# Mutating a nanobody against an XRE-family helix-turn-helix domain

The target is the XRE-family HTH domain of a bacterial DNA-binding transcriptional regulator.

Target sequence: MPASSNLTLFGKTVRRLREELGYSQEELAERAGLHRNYVGGVERGERNIALDNIVKLAKALSVRSRDLFQSLP

Starting nanobody, numbered sequentially along the chain: QVQLQESGGGLVQAGGSLRLSCAASGFTFIPLFMGWYRQAPGKEREFVAAIFDDGDTNYADSVKGRFTISRDNAKNTVYLQMNSLKPEDTAVYYCAAFGRSGGLWKFYWGQGTQVTVSS

The two are predicted to dock like this:
């Protein structure tokens, strides 16, 4: 799956927010109710992201879904 | 209060260069990233380039190799060097930042600066 420039912005935003909280990808995945491989793929910009998963990530990262969504192209 | 102030826009002939600047103020901490979006008449706003607080960068495919983003974290200022400009780059360029003010992560926008590339 090729990474796109638009998805890489979102993925890097997720990664930096996770790192600010001190979470591993595994810890973020657990808190979000997602698989670690999915989180890894998201962070690398390799996955399209369903709306429900944006909400799950936003909750786990303690940010509002609308603010996280704005990092998508 | 968060403010983003763009400068450096203007009229330039195709093949030319411009350098945009955006100074940020009012953030509690250095923003997670700062960057640029653009909007041409009749089109949706689109991502151009971003630079993260650790120096990592991200570019839209349409500008890779022609535009370079850089950041001075001490001044909370980002720069967009735009080379080999094309008429298709004509747009209002908006500075954007994703960061914290008052404990809340938010996306912030500047007022925009016009870039016009004539053929």
């Amino acid at each position: 799956m090729p990474a796109s420039s638009n998805l890489t912005l979102f993925g890097k935003t997720v990664r930096r927010l996770r790192e600010e909280l001190g979470y591993s990808q595994e810890e973020l995945a657990e808190r979000a109710g997602l698989h670690r491989n999915y989180v890894g793929g998201v962070e690398r910009g390799e996955r399209n992201i369903a709306l429900d998963n944006i909400v799950k990530l936003a909750k786990a990262l303690s940010v509002r879904s609308r603010d996280l969504f704005q990092s998508l192209p | 209060q968060v403010q983003l102030q763009e400068s450096g826009g203007g009229l330039v002939q195709a093949g030319g260069s411009l350098r945009l600047s955006c100074a940020a103020s009012g953030f509690t901490f250095i923003p997670l990233f700062m960057g640029w979006y653009r909007q041409a008449p009749g089109k949706e706003r689109e991502f151009v380039a971003a630079i993260f607080d650790d120096g990592d960068t991200n570019y839209a495919d349409s500008v890779k190799g022609r535009f370079t983003i850089s950041r001075d974290n001490a001044k909370n200022t980002v720069y967009l060097q735009m080379n080999s400009l094309k008429p298709e780059d004509t747009a209002v360029y908006y500075c954007a930042a994703f960061g914290r003010s008052g404990g809340l992560w938010k996306f912030y926008w500047g007022q925009g600066t016009q870039v016009t590339v004539s053929s």

The structures here are computed, so every effect on binding is a prediction rather than a measurement.

## 1. L32D

From what the model says, L32D likely diminishes binding sharply. In the parent, this CDR1 leucine lies against target T13, R16 and L17; with aspartate, no reliable pose emerges. Burying a charge there is probably costly.

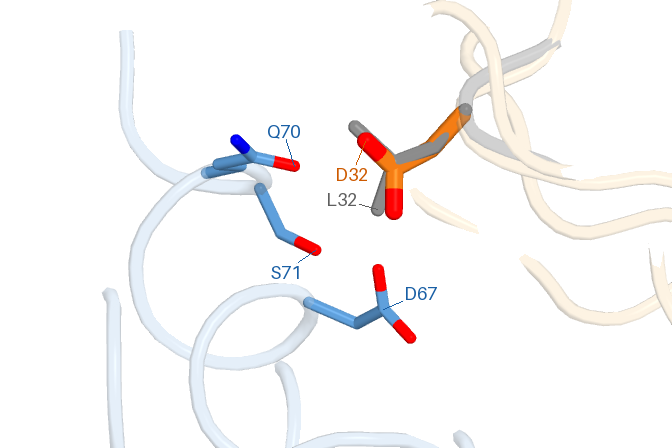
L32D, with the parent overlaid on the new pose: old side chain gray, new one orange, and target D67, Q70 and S71 blue. The close-ups each come from a single predicted structure, whose polar contacts are dashed; the text follows the consensus of the predictions, so the two can differ.

## 2. D53G and F107L

The predicted binding call for D53G with F107L is essentially no change, so the parent stays. CDR2 position 53 loses its salt bridge to target R16, but binder D54 and D56 take up that arginine, perhaps compensating. In CDR3, L107 keeps the contact with target Q70 and gives up S71.

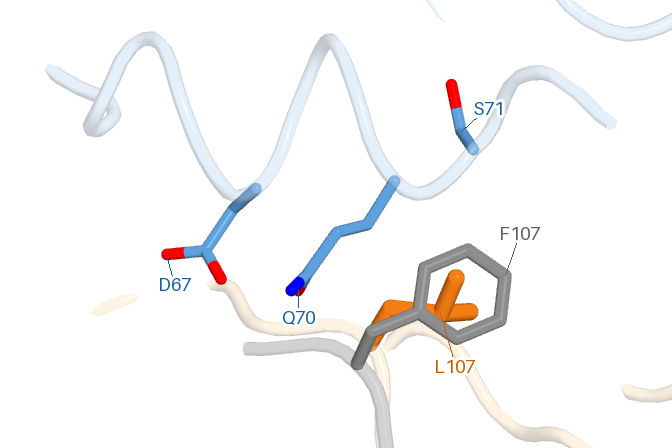
F107L with target D67, Q70 and S71.

## 3. A50G

The model flags A50G as a possible affinity loss. This CDR2 alanine only grazes target L9, yet without its methyl the pose shifts: binder F47 leaves L9, and binder L32 trades target L17 for L9 and K12. The alanine may help seat its neighbors.

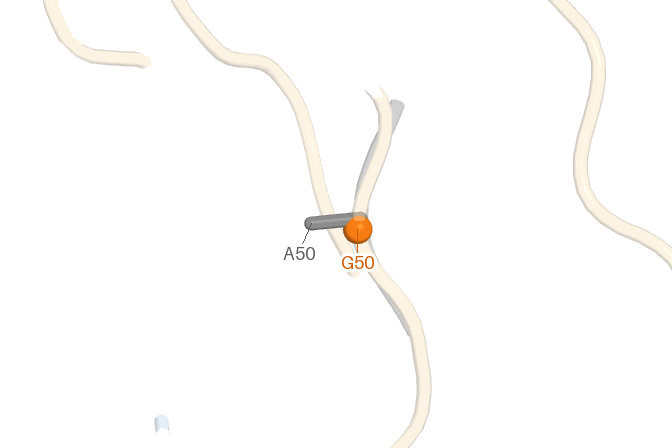
A50G, with the parent overlaid on the new pose.

## 4. F33G and D53E

With F33G and D53E applied, predicted binding is greatly reduced. The parent's F33, in CDR1, covers target L9 and T13, and its D53 pairs with target R16; the variant cannot be placed with confidence. Losing the ring is a plausible cause, but the two mutations are not separated.

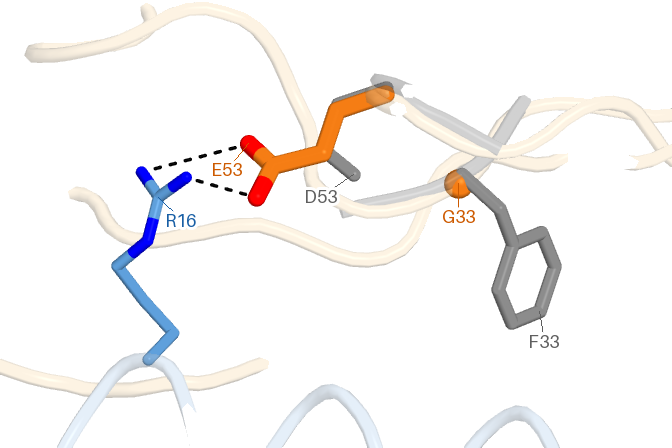
D53E and F33G with target R16, the parent overlaid on the new pose.

## 5. D56N

According to the model, D56N likely weakens binding. The CDR2 salt bridge to target K12 becomes a hydrogen bond, and binder N58 loses contact with target L9. Since the side chain's size hardly changes, the charge appears to matter.

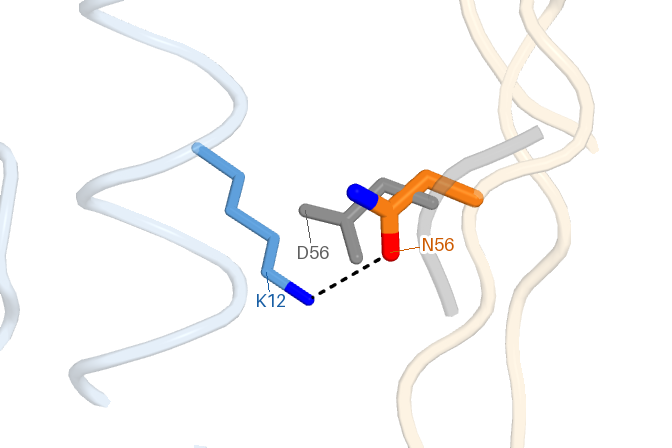
D56N with target K12.

## 6. D53W

The computed binding call for D53W is a large loss. The aspartate that paired with target R16 is gone, and no dependable pose remains. Variant 2 tolerates losing that bridge, so the indole's bulk is the likelier problem.

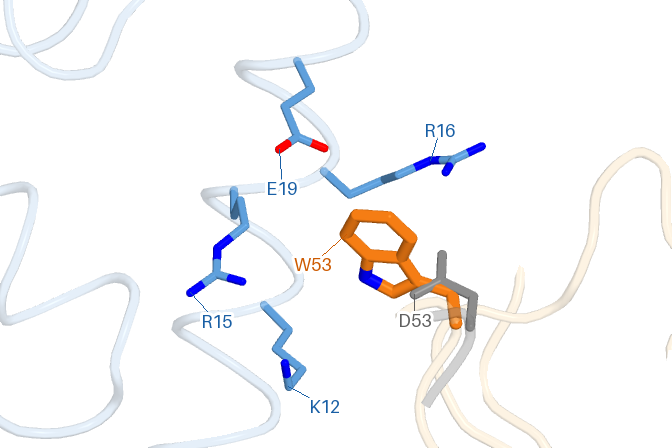
D53W with target K12, R15, R16 and E19, the parent overlaid on the new pose.

## 7. A50I and F107S

A50I with F107S is flagged for a possible large drop in predicted affinity. The complex is too uncertain to read. Isoleucine could crowd target L9, while serine removes the ring that rested on target Q70 and S71; either or both could be responsible.

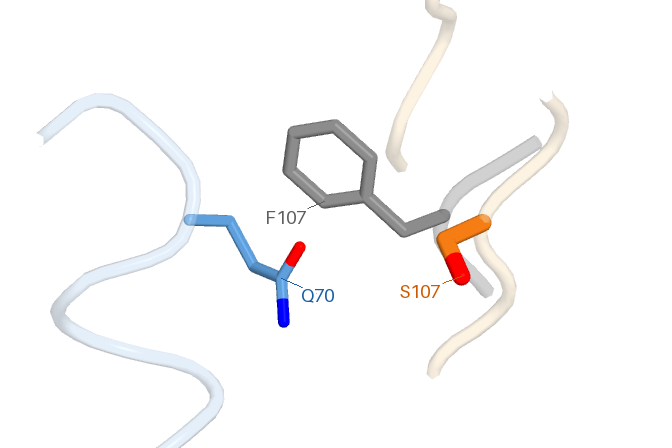
F107S with target Q70, the parent overlaid on the new pose.

## 8. L104Y

With L104Y applied, binding is expected to stay about the same, and the mutation is not kept. The CDR3 leucine has no lasting target contact, and tyrosine only brushes target R64. Binder K106 no longer sits close to that arginine, with no evident benefit.

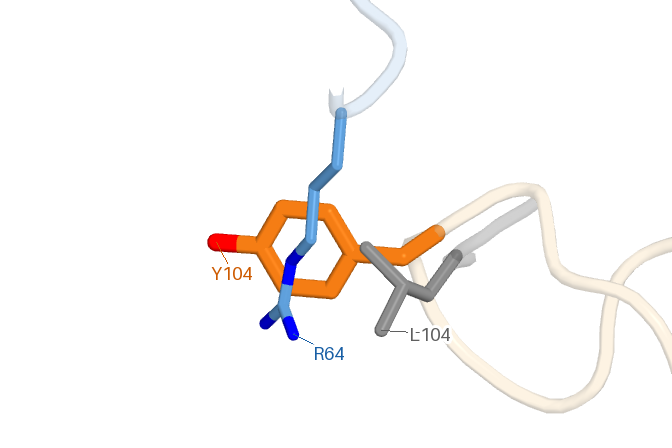
L104Y with target R64.

## 9. L32V

From what the model says, L32V likely diminishes binding severely. Although valine is also hydrophobic, the nanobody finds no convincing placement. A shorter, beta-branched side chain probably cannot span target T13, R16 and L17 as leucine does.

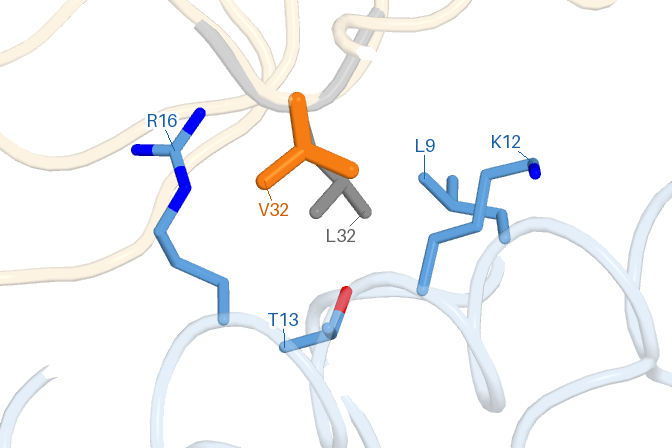
L32V with target L9, K12, T13 and R16, the parent overlaid on the new pose.

## 10. D56Q

The predicted binding call for D56Q is a heavy loss. Glutamine cannot keep the salt bridge to target K12, and the pose becomes unreliable. Asparagine drops the same charge at less cost, so the extra length may add to the penalty.

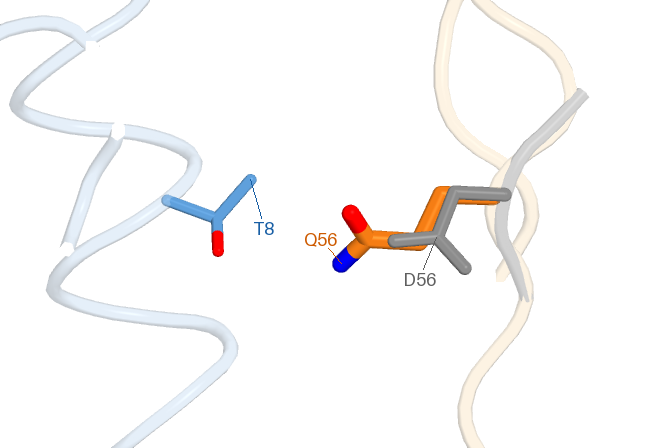
D56Q with target T8, the parent overlaid on the new pose.

## 11. L32Y and A50V

The model flags L32Y with A50V as a possible major affinity loss. Both add bulk, position 32 against target T13, R16 and L17, and position 50 beside target L9. Crowding is plausible, but there is no trustworthy pose, and neither mutation is tested alone.

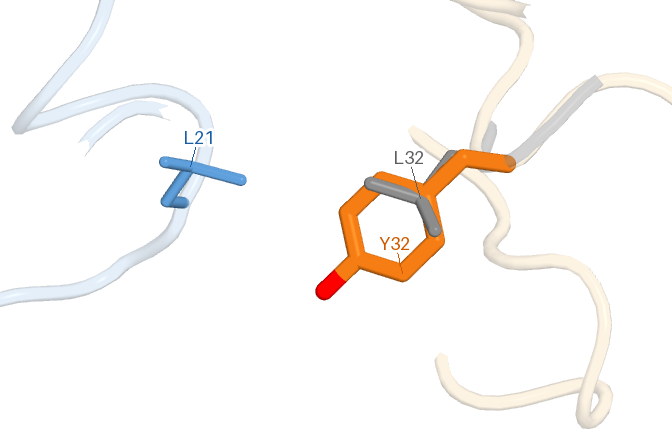
L32Y with target L21, the parent overlaid on the new pose.

## 12. K106R

With K106R applied, predicted binding is enhanced, and this variant becomes the parent. The CDR3 lysine rested on target D67, near the like charge of R64. Arginine contacts both, and binder F107 also reaches D67. Guanidinium groups can stack despite sharing a charge, which may explain the better fit.

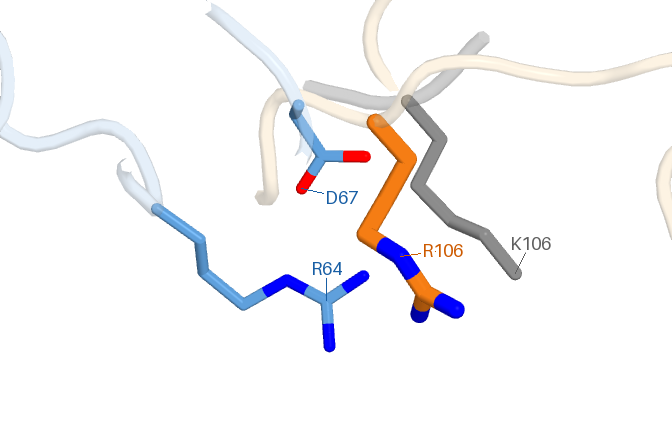
K106R with target R64 and D67.

## 13. F98Y

According to the model, F98Y likely weakens binding greatly. The CDR3 phenylalanine sits among target T13, L17 and D67, whereas tyrosine, in a different pose, only skims Q70 and S71. The original site seems to lack room for the hydroxyl.

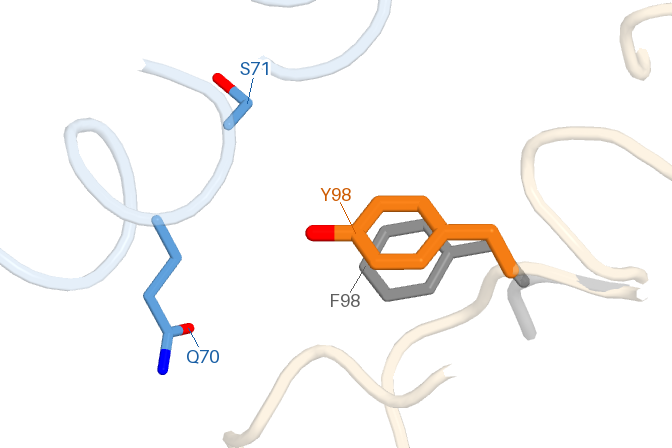
F98Y with target Q70 and S71, the parent overlaid on the new pose.

## 14. F52Q

The computed binding call for F52Q is a large loss. This CDR2 ring spans L9, K12, T13 and R16 along one target helix; glutamine retains only K12. Binder L32 also loses target L17. A flexible amide is apparently a poor substitute for a broad nonpolar face.

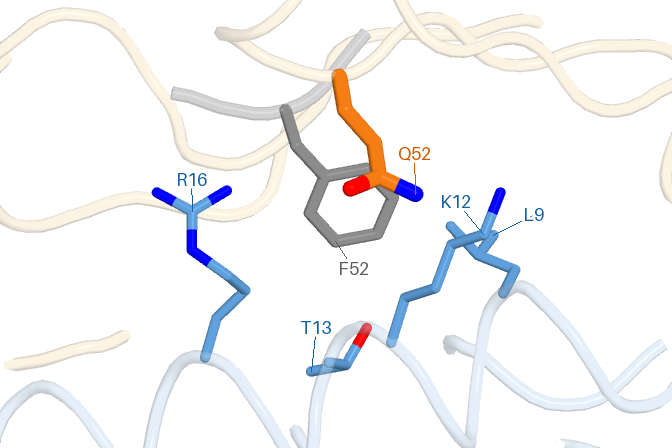
F52Q with target L9, K12, T13 and R16.

## 15. F98L

The model flags F98L as a possible affinity gain, and it is carried forward with K106R. Leucine touches target T13 and D67 only lightly and gives up L17, while binder W109 loses a hydrogen bond to target Q70. These contacts do not explain the gain, though a cramped site would fit both this result and that of tyrosine.

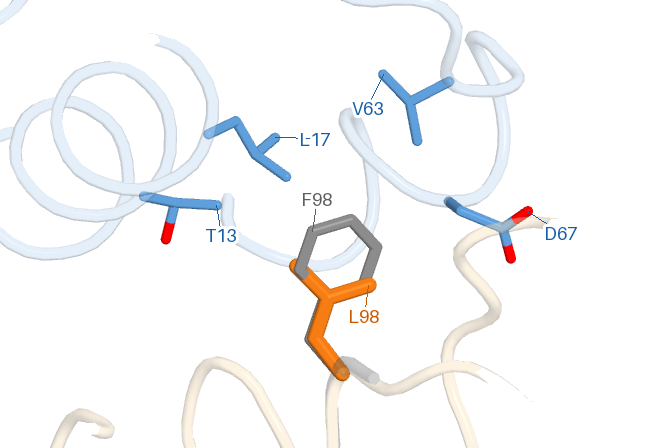
F98L with target T13, L17, V63 and D67.

## 16. R106F

With R106F applied, binding is expected to be reduced. Phenylalanine still lies against target R64 and removes the like-charge pairing, and binder L104 gains target S62, so the contacts offer no clear cause. Arginine may better suit a polar surface that includes target D67.

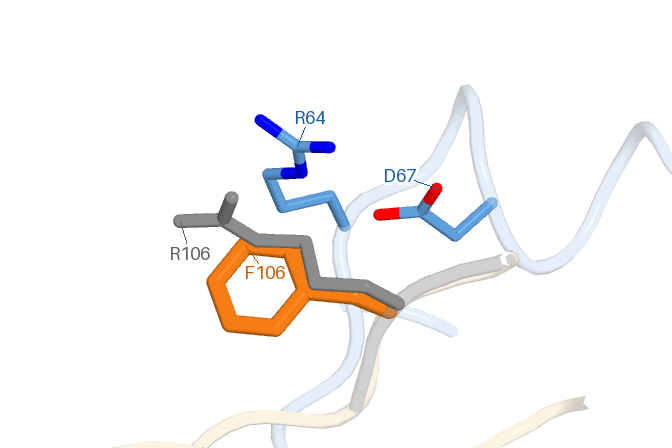
R106F with target R64 and D67.

## 17. L32R and R106N

From what the model says, L32R with R106N likely diminishes binding sharply. No credible pose is found. Arginine at 32 would bring positive charge beside target R16, and asparagine at 106 may be too short to lie along target R64; their shares of the loss are unknown.

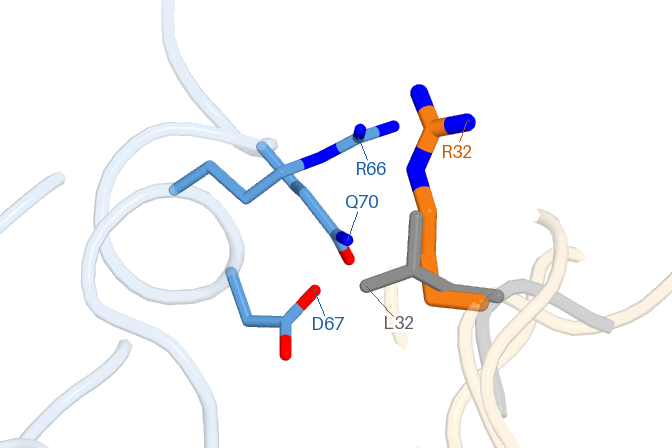
L32R with target R66, D67 and Q70, the parent overlaid on the new pose.

## 18. D53S and N58V

The predicted binding call for D53S with N58V is a gain, and both join the parent. Serine gives up the bridge to target R16 but removes a negative charge near target E20. At CDR2 position 58, valine replaces hydrogen bonds to target S5, T8 and K12 with packing against the same residues.

Elsewhere, binder F33 and Y37 gain contacts with target S71, and binder F47 with target S5. Less repulsion and closer seating may both contribute, but neither mutation can be credited alone.

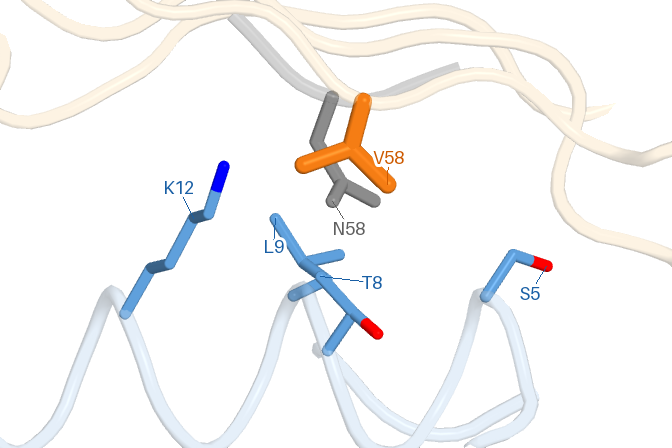
N58V with target S5, T8, L9 and K12.

## 19. F52T

F52T is flagged for a possible large drop in predicted affinity and is not kept. Like glutamine, threonine holds target K12 but loses L9, T13 and R16. A new hydrogen bond from binder S53 to target R16 apparently cannot replace the ring's coverage.

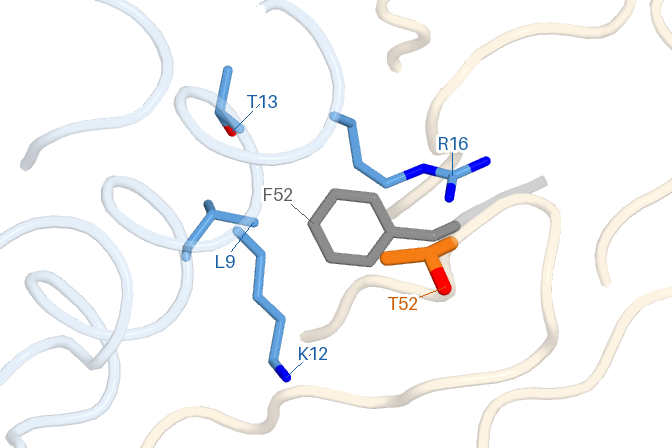
F52T with target L9, K12, T13 and R16.

## The resulting design

Variant 18 is the best overall, carrying D53S, N58V, F98L and K106R. It is predicted to bind far better than the starting nanobody, with a confidently modeled interface.

Its sequence: QVQLQESGGGLVQAGGSLRLSCAASGFTFIPLFMGWYRQAPGKEREFVAAIFSDGDTVYADSVKGRFTISRDNAKNTVYLQMNSLKPEDTAVYYCAALGRSGGLWRFYWGQGTQVTVSS

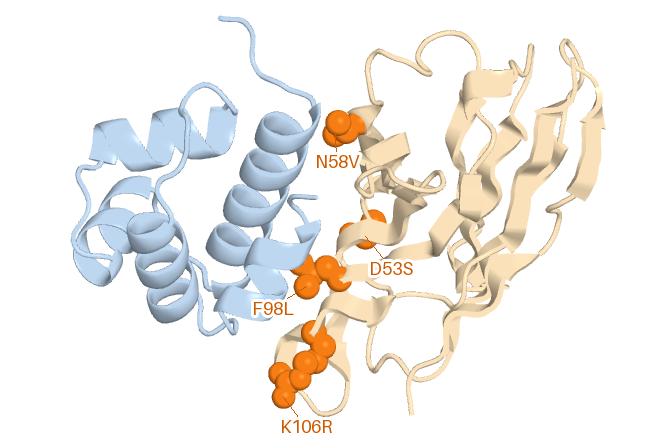
The whole final complex, target pale blue and binder pale orange, with the side chains changed from the start as orange spheres.

## What this target wants

The predictions favor well-fitted nonpolar side chains over the target helix bearing L9, K12, T13, R16 and L17. Binder L32 and F52 are central, and every variant replacing either fares far worse. Binder F33, F47 and W105 extend that surface, while Y37, F107 and W109 meet the target around Q70 and S71.

Among the binder's charges, the predictions favor aspartate at 56, which pairs with target K12 and R16 in the final model, and arginine at 106, against target R64. The acid at 53 appears dispensable, and serine there is favored together with valine at 58. Leucine is preferred at 98, and alanine at 50.

The changes to avoid in the binder are charging or shortening L32, removing the ring at 52, neutralizing D56, and placing glycine at 50, tryptophan at 53 or tyrosine at 98.